How does a binder grip a surface where aromatic rings lie among charges of both signs? This site on the DUF930 domain-containing protein of Paludibacterium paludis poses that problem: covering the rings means taking water from charged neighbours, which then need new partners.

The target: MQTVLWKSVMTTVLIGITALAHADEPVKLSEAQQKRVDAAIARLKSAEDRATASAWSTAKKAAEILCGPASLRAAKKQDPSVDKVFLGDNSTESLKLVSAGRLEGRGSMRTRKGWRDMTFVCTLNPMSGKTVRVAITPTR

The starting nanobody: QVQLVESGGGLVQVGGSLRLSCVVSGSIFSSSDVGWYRQAPGKRREMVADIYDDGRIDYAGSVKGRFTISRDNAKKTSYLQMNNVKPEDTGVYYCRLYNPGSYWGQGTQVTVSS

Predicted starting complex, target first:
């Protein structure tokens, strides 16, 4: 990955099939956040799981690793029967890392009555690498 | 990279049977829940059946008694056996994997003809 800090870049592109035209830098995690993400992936016991998690987008890594535990706690406050929360899906628009401090998207939670879809906003502290809060809105 | 590939769709006569398969790669299948969903033209995607990692099963009321979901963890595969199919069973059938996030397959078309 080449990073050119001060050179104006005739870089395309809008996301999609073509190269970027007027690309802004992709939103990045802070050093503290990245350290937490890397450590969590390294601790996965299965090589298959490590490979899978390593291949996730930055937004997906933030969702599952940084926001996941707080999301489970937030979901349990709404419905104590919730025992799993997963954030995002294999669609690129399912998660948006708005900034190092904010991740938005859709997800799912497993309740006594089965899996239920929801949307969420995860507020992060880039300096500490910790999650501040998660707001969950069930969609069905 | 988790991938789900559905197969087994096609044309089936009312009252007939069809078996759908969903092969999963890039994930620990045995610890995951699997769902089957369907979408008819102009309608929202709806749950058909879920099978959980502990073997528990849930069905939508419209298919209970006619459809059977199962899984083979050694083959990383889920099956949806569709019996006594009705015209309202027509649609695109998707498998869904609940494993850090949610993953959808591409779908397989089922068309019930009279």
């Amino acid at each position: 990955m080449q990073t050119v800090l001060w050179k104006s870049v005739m870089t395309t592109v809008l996301i999609g099939i073509t190269a970027l035209a007027h690309a802004d830098e992709p939103v990045k995690l802070s050093e503290a956040q990245q350290k937490r993400v890397d450590a969590a992936i390294a601790r996965l016991k299965s090589a298959e799981d490590r490979a899978t998690a390593s291949a996730w987008s930055t937004a997906k890594k933030a969702a599952e690793i940084l926001c996941g535990p707080a999301s489970l706690r937030a979901a349990k406050k709404q419905d104590p029967s919730v025992d799993k929360v997963f954030l995002g899906d294999n669609s690129t628009e399912s998660l948006k890392l708005v900034s190092a401090g904010r991740l938005e998207g859709r997800g799912s939670m497993r309740t006594r009555k089965g899996w239920r879809d929801m949307t969420f906003v995860c507020t992060l502290n880039p300096m500490s690498g910790k999650t501040v809060r998660v707001a969950i809105t069930p969609t069905r | 990279q988790v991938q789900l590939v559905e197969s087994g769709g096609g044309l089936v006569q009312v009252g007939g049977s069809l078996r759908l398969s969903c092969v999963v790669s890039g994930s620990i299948f045995s610890s995951s829940d699997v769902g089957w969903y369907r979408q008819a033209p102009g309608k929202r995607r709806e749950m058909v059946a879920d099978i959980y990692d502990d073997g528990r099963i849930d069905y939508a009321g419209s298919v209970k008694g006619r459809f059977t979901i199962s899984r083979d963890n050694a083959k990383k595969t889920s099956y949806l056996q569709m019996n006594n199919v009705k015209p309202e069973d027509t649609g695109v059938y998707y498998c869904r994997l609940y494993n850090p996030g949610s993953y959808w397959g591409q779908g397989t078309q089922v068309t019930v003809s009279s």

The structures and every rise or fall in binding are computed, and none has been checked by experiment. Numbering is sequential along each chain and follows no antibody scheme. Each step makes swaps in the parent, the best binder so far, and residues are the binder's unless marked as the target's.

## Step 1: Arg96 and Gly101

Does asparagine in place of Arg96, with leucine in place of Gly101, hurt binding? Yes, badly, the prediction says. Arg96 forms a salt bridge with target Asp117, which neutral asparagine cannot, and leucine may crowd the spot where Gly101's backbone hydrogen-bonds to target Glu64. No reliable complex emerges to check either idea.

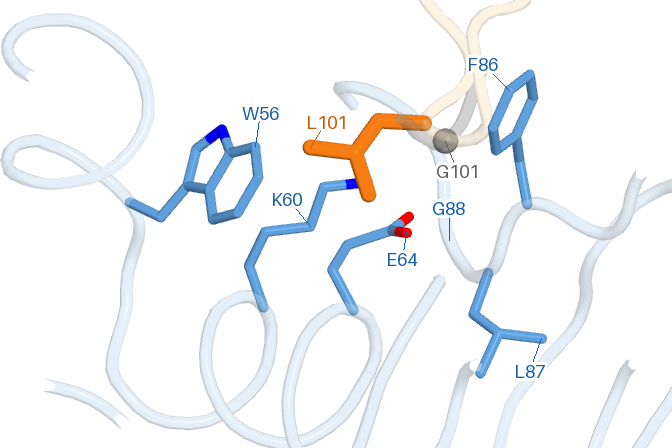
Leucine (new, orange) in place of Gly101 (old, gray), laid onto the parent's pose, with target Trp56, Lys60 and Glu64 (blue). Each close-up shows one of several predicted models, with close polar atoms joined by dashes; a bond that most other predictions lack is treated as absent in the text.

## Step 2: Tyr98, Asn99 and Gly101

Would we anticipate weaker binding with glycine in place of Tyr98, valine in place of Asn99 and tyrosine in place of Gly101? Yes, far weaker binding is expected, with no convincing placement. Asn99 only grazes the target, but Tyr98 rests against target Phe86 and Trp115, packing that glycine cannot supply.

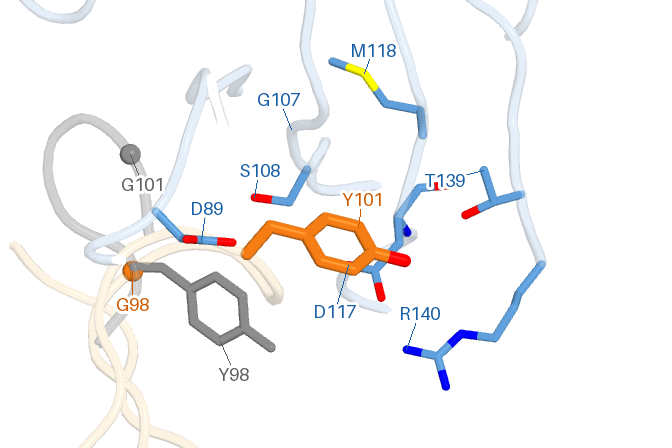
Tyrosine at 101 and glycine at 98, laid onto the parent's pose, with target Asp89, Ser108 and Asp117.

## Step 3: Gly26, Tyr98 and Ser102

If the parent acquires tyrosine in place of Gly26, phenylalanine in place of Tyr98 and arginine in place of Ser102, which way does predicted binding move? Sharply downward, and the docking becomes uncertain. Ser102 pairs backbone to backbone with target Gly88 and Asn90, perhaps too close for arginine, though no swap is tested alone.

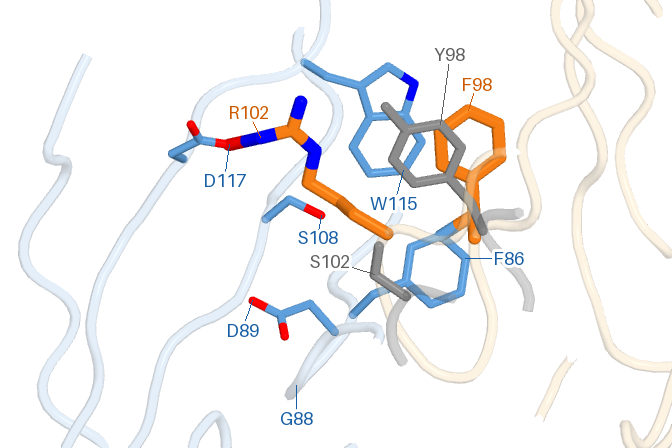
Arginine at 102 and phenylalanine at 98, with target Phe86, Asp89 and Trp115.

## Step 4: Gly26, Asp53 and Ser102

Should glutamate in place of both Gly26 and Asp53, with valine in place of Ser102, go into affinity maturation? Yes; predicted binding improves, and this becomes the parent. The contacts do not explain why. Glu26 has no steady partner, position 53 loses salt bridges to target Lys84 and Arg110, and Val102 keeps the backbone bonds but stops packing against target Asp89.

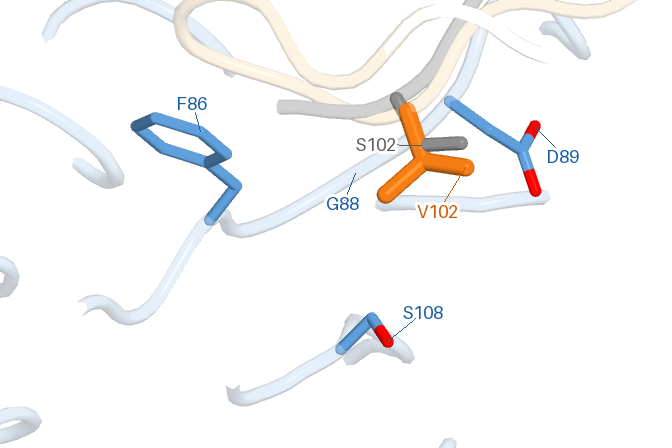
Valine in place of Ser102, with target Phe86, Gly88 and Asp89.

## Step 5: Asp50, Tyr52 and Tyr98

Do serine in place of Asp50, phenylalanine in place of Tyr52 and valine in place of Tyr98 raise binding? They don't; modelled binding falls steeply, leaving no trustworthy complex. Asp50 merely brushes target Trp115, and phenylalanine preserves the ring that meets target Arg110. Suspicion falls on valine, probably too short to span target Phe86 and Trp115.

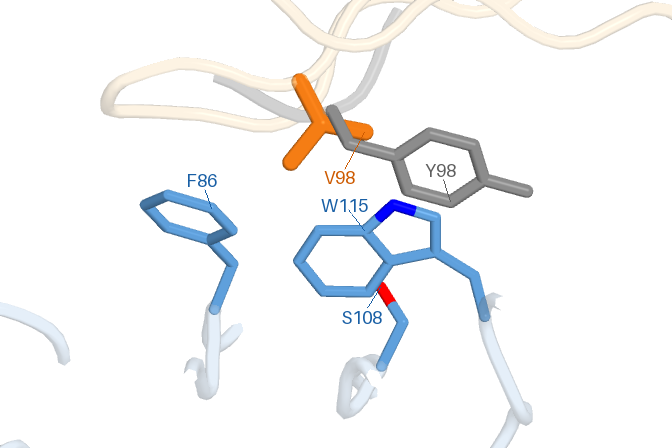
Valine in place of Tyr98, with target Phe86, Ser108 and Trp115.

## Step 6: Asp33 and Tyr98

Will the target be held less tightly with tyrosine in place of Asp33 and arginine in place of Tyr98? Yes, much less, by prediction, and no clear pose remains. Asp33 pairs with target Arg110 and both hydrogen-bonds to and lies against target Trp115. Removing that acid while adding a positive charge nearby plausibly invites repulsion.

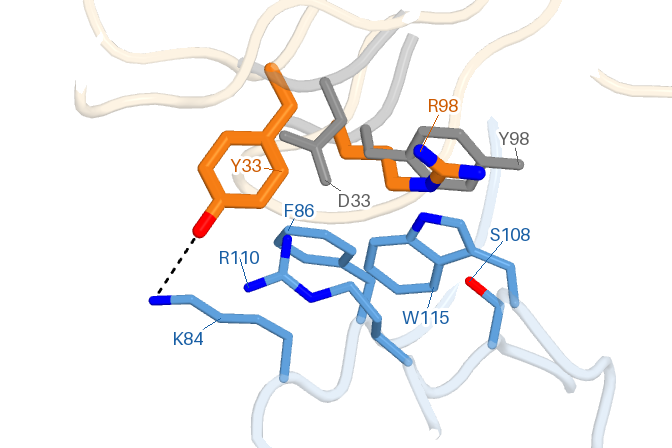
Tyrosine at 33 and arginine at 98, with target Phe86, Arg110 and Trp115.

## Step 7: Tyr98 and Gly101

Does methionine in place of Tyr98, with lysine in place of Gly101, hurt? Yes, computed binding suffers greatly, and the binder cannot be placed reliably. Methionine lacks tyrosine's flat face, and lysine would bring bulk and like charge to where glycine skims target Lys60.

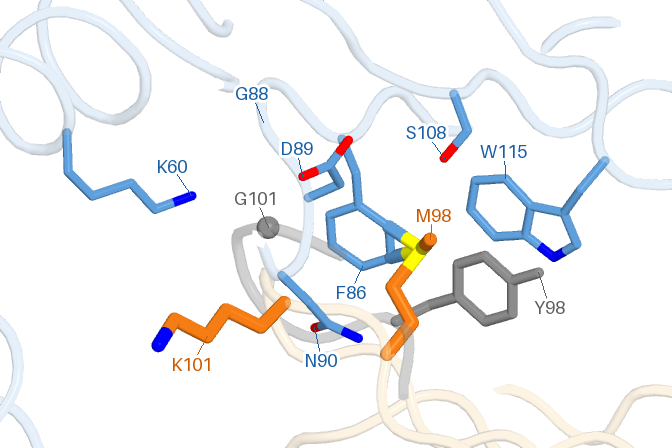
Methionine at 98 and lysine at 101, with target Lys60, Phe86 and Trp115.

## Step 8: Tyr52, Tyr98 and Asn99

Would we expect weaker binding from glutamate in place of Tyr52, tryptophan in place of Tyr98 and tyrosine in place of Asn99? Yes, weaker binding is predicted. Yet Glu52 gains a salt bridge to target Arg110, Trp98 keeps the aromatic packing and hydrogen-bonds to target Ser108, and Tyr99 bonds to target Asp49. These added contacts leave the decline unexplained.

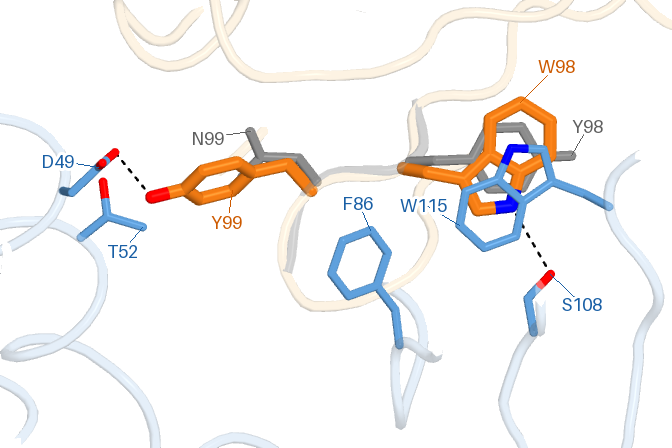
Tryptophan at 98 and tyrosine at 99, with target Asp49, Phe86 and Trp115.

## Step 9: Pro100 and Tyr103

With phenylalanine in place of both Pro100 and Tyr103, where does modelled binding move? Upward, giving a new parent. Like proline, Phe100 lies against target Trp56 and bonds through its backbone to target Lys60, while Phe103 still meets target Asn90. Position 100's packing against target Phe86 goes, as does Val102's bond to target Asn90. A broader ring may cover the tryptophan better, but neither swap is isolated.

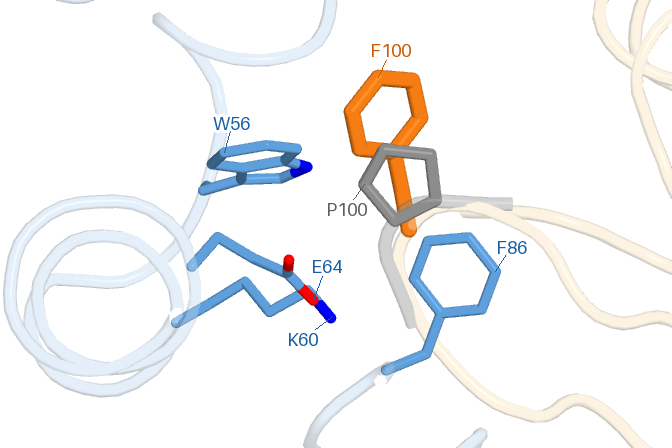
Phenylalanine in place of Pro100, with target Trp56, Lys60 and Glu64.

## Step 10: Asp33 and Arg56

Should we carry forward tryptophan in place of Asp33 and glutamate in place of Arg56? No; they severely undermine predicted binding, and no dependable pose appears. Replacing Arg56 ought to ease repulsion from target Arg110, but losing Asp33's salt bridge to that same arginine may cost more.

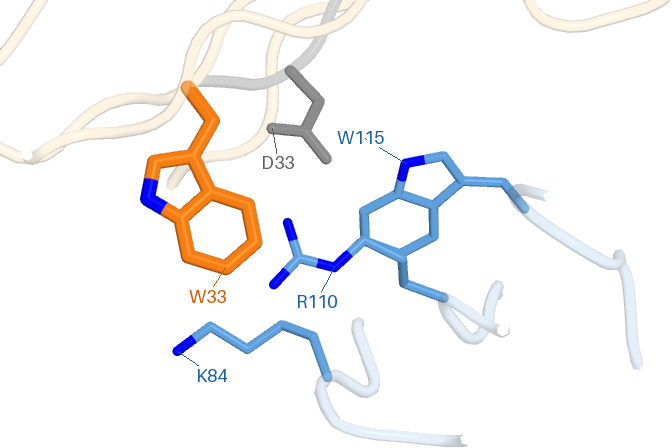
Tryptophan in place of Asp33, with target Lys84, Arg110 and Trp115.

## Step 11: Asp33 and Tyr52

Do threonine in place of Asp33 and serine in place of Tyr52 raise binding? They don't; it is predicted to plunge, with no settled complex. Tyr52 makes only glancing contact in this parent, and threonine is small, so the missing charge opposite target Arg110 seems the likelier cause.

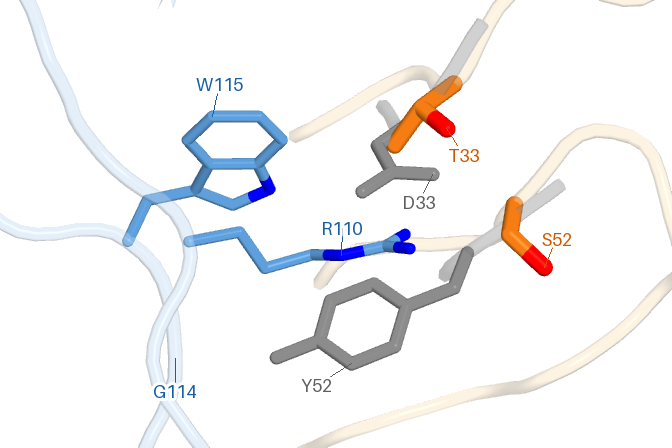
Threonine at 33 and serine at 52, with target Arg110, Gly114 and Trp115.

## Step 12: Tyr52, Arg96 and Phe100

Will the grip loosen with asparagine in place of Tyr52, proline in place of Arg96 and leucine in place of Phe100? Yes, the computed grip is far looser. Position 52 stays marginal, Pro96 abandons target Asp117, and Leu100 scarcely reaches target Trp56 or Lys60. The binder shifts, and Val102 loses its backbone bond to target Gly88.

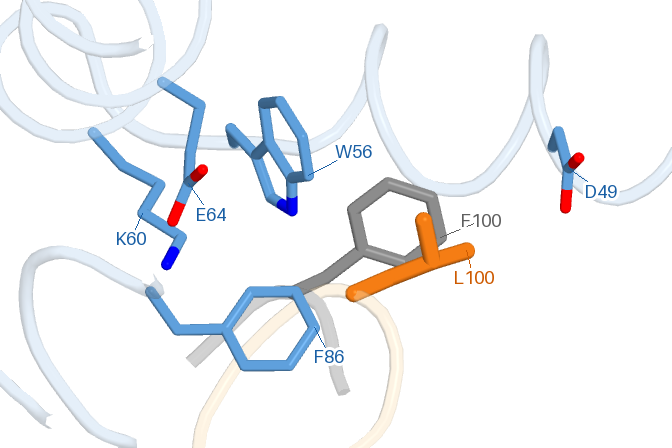
Leucine in place of Phe100, with target Trp56, Lys60 and Phe86.

## Step 13: Asp33, Tyr98 and Phe100

Do glutamate in place of Asp33, phenylalanine in place of Tyr98 and isoleucine in place of Phe100 hurt? Yes, predicted binding drops heavily. Glu33 keeps both polar contacts but no longer lies against target Trp115. Phe98 packs as before, and Ile100 meets target Asp49, Thr52, Ala53 and Trp56, yet backbone bonds to target Lys60 and Gly88 vanish. Exact shape seems to matter even when chemistry is conserved.

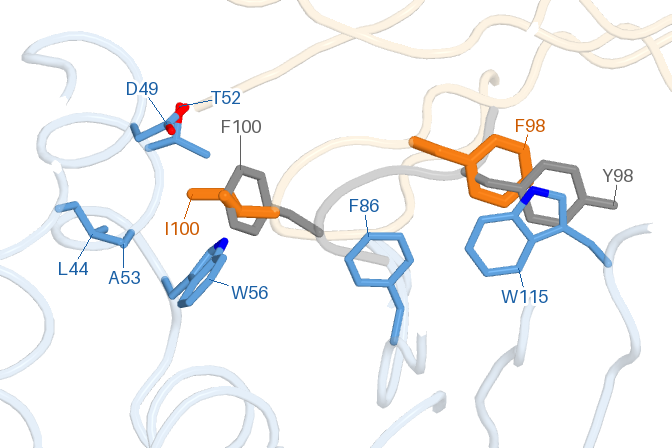
Isoleucine at 100 and phenylalanine at 98, with target Trp56, Phe86 and Trp115.

## Step 14: Asn99, Val102 and Phe103

Would we anticipate weaker binding with tyrosine in place of both Asn99 and Phe103, and serine in place of Val102? No; better binding is predicted, and this becomes the parent. Where asparagine only grazes target Phe86, Tyr99 hydrogen-bonds to target Asp49. Ser102 recovers its backbone bond to target Asn90 and its packing against target Asp89, while Tyr103 keeps the same partner. Tyr99 also appears in step 8's decline, so credit belongs to the combination.

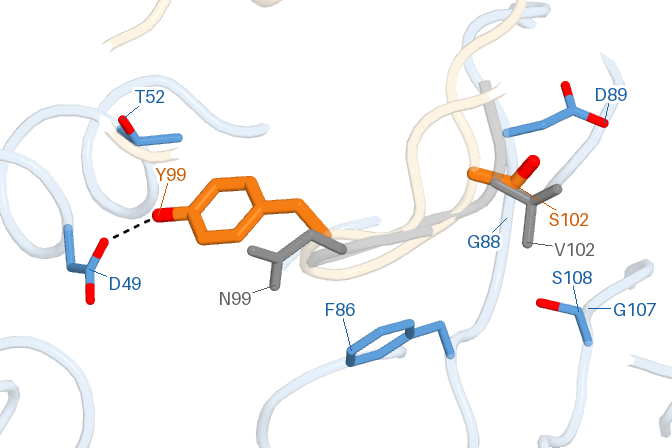
Serine at 102 and tyrosine at 99, with target Asp49, Gly88 and Asp89.

## Step 15: Glu53 and Tyr99

Given glycine in place of Glu53 and phenylalanine in place of Tyr99, which way does computed binding go? Downward. Phenylalanine lacks the hydroxyl for bonding to target Asp49, and glycine gives up light contact with target Lys84 and Arg110. Either loss could matter.

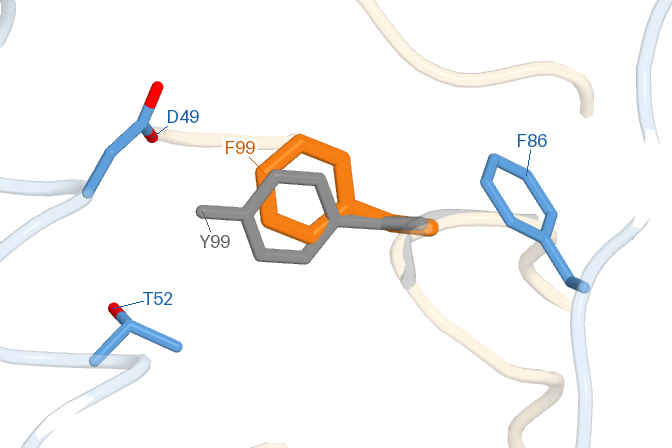
Phenylalanine in place of Tyr99, with target Asp49, Thr52 and Phe86.

## Step 16: Ser27, Arg96 and Ser102

Should glycine in place of Ser27, serine in place of Arg96 and aspartate in place of Ser102 be kept? No; modelled binding collapses, without a credible pose. The swaps remove the serine that hydrogen-bonds to target Glu48 and the arginine that pairs with target Asp117, and would set an acid beside target Asp89.

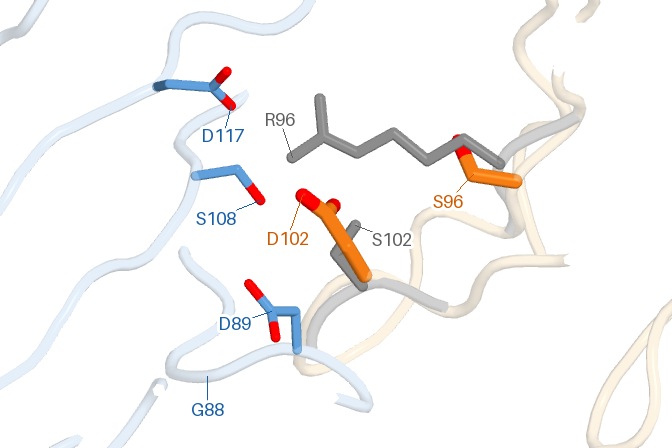
Aspartate at 102 and serine at 96, laid onto the parent's pose, with target Asp89 and Asp117.

## Step 17: Arg96, Phe100 and Gly101

Do lysine in place of Arg96, tyrosine in place of Phe100 and arginine in place of Gly101 raise binding? They don't; they greatly lower it in the prediction. Lys96 retains the bridge to target Asp117, and Tyr100 bonds to target Asp49. But backbone bonds to target Lys60 and Glu64 disappear, and Arg101 presses its positive charge against that lysine, probably outweighing the new contacts.

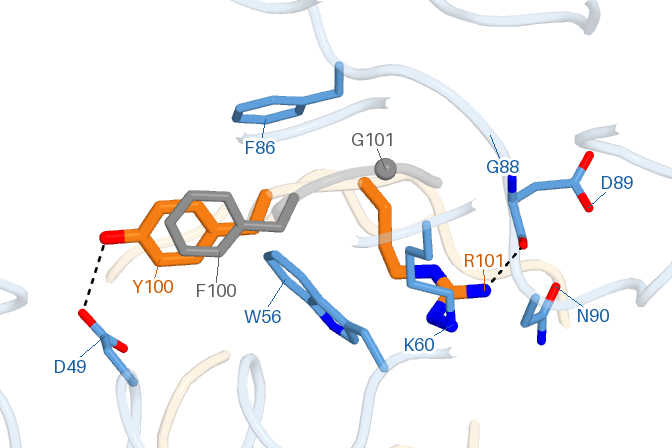
Tyrosine at 100 and arginine at 101, with target Asp49, Trp56 and Lys60.

## What does this target want?

The best design comes from step 14 and is predicted to bind far better than the start, from which it differs by Glu26, Glu53, Tyr99 and Phe100.

Its sequence: QVQLVESGGGLVQVGGSLRLSCVVSESIFSSSDVGWYRQAPGKRREMVADIYEDGRIDYAGSVKGRFTISRDNAKKTSYLQMNNVKPEDTGVYYCRLYYFGSYWGQGTQVTVSS

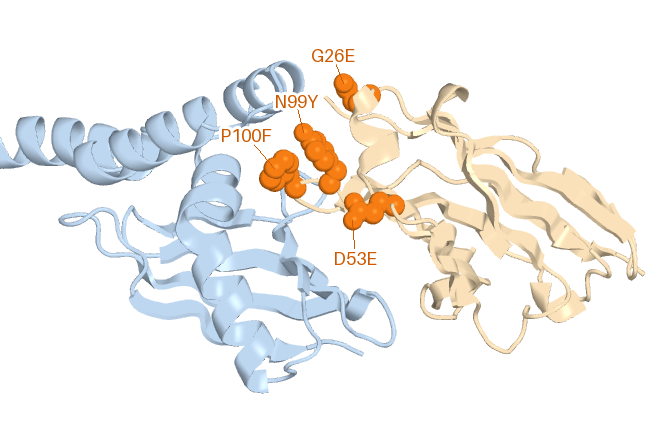
The final complex, target pale blue and binder pale orange, with side chains that differ from the start as orange spheres.

The predictions favor two charged anchors: a short acid, Asp33, against target Arg110 and Trp115, and Arg96 opposite target Asp117. They also favor three aromatics in the binder's CDR3 loop: Tyr98 on target Phe86 and Trp115, Tyr99 offering its hydroxyl to target Asp49, and Phe100 on target Trp56. Small residues follow, Gly101 and Ser102, whose backbones bond to target Glu64, Gly88 and Asn90, though valine is tolerated at 102. Tyr103 and the backbone of Trp104 complete the hold on target Asn90.

Because swaps always come in groups, these preferences are inferences. The predictions argue against replacing Asp33, Arg96 or Tyr98, adding bulk at 101, putting charge at 102, or trading backbone hydrogen bonds for scattered side-chain contacts.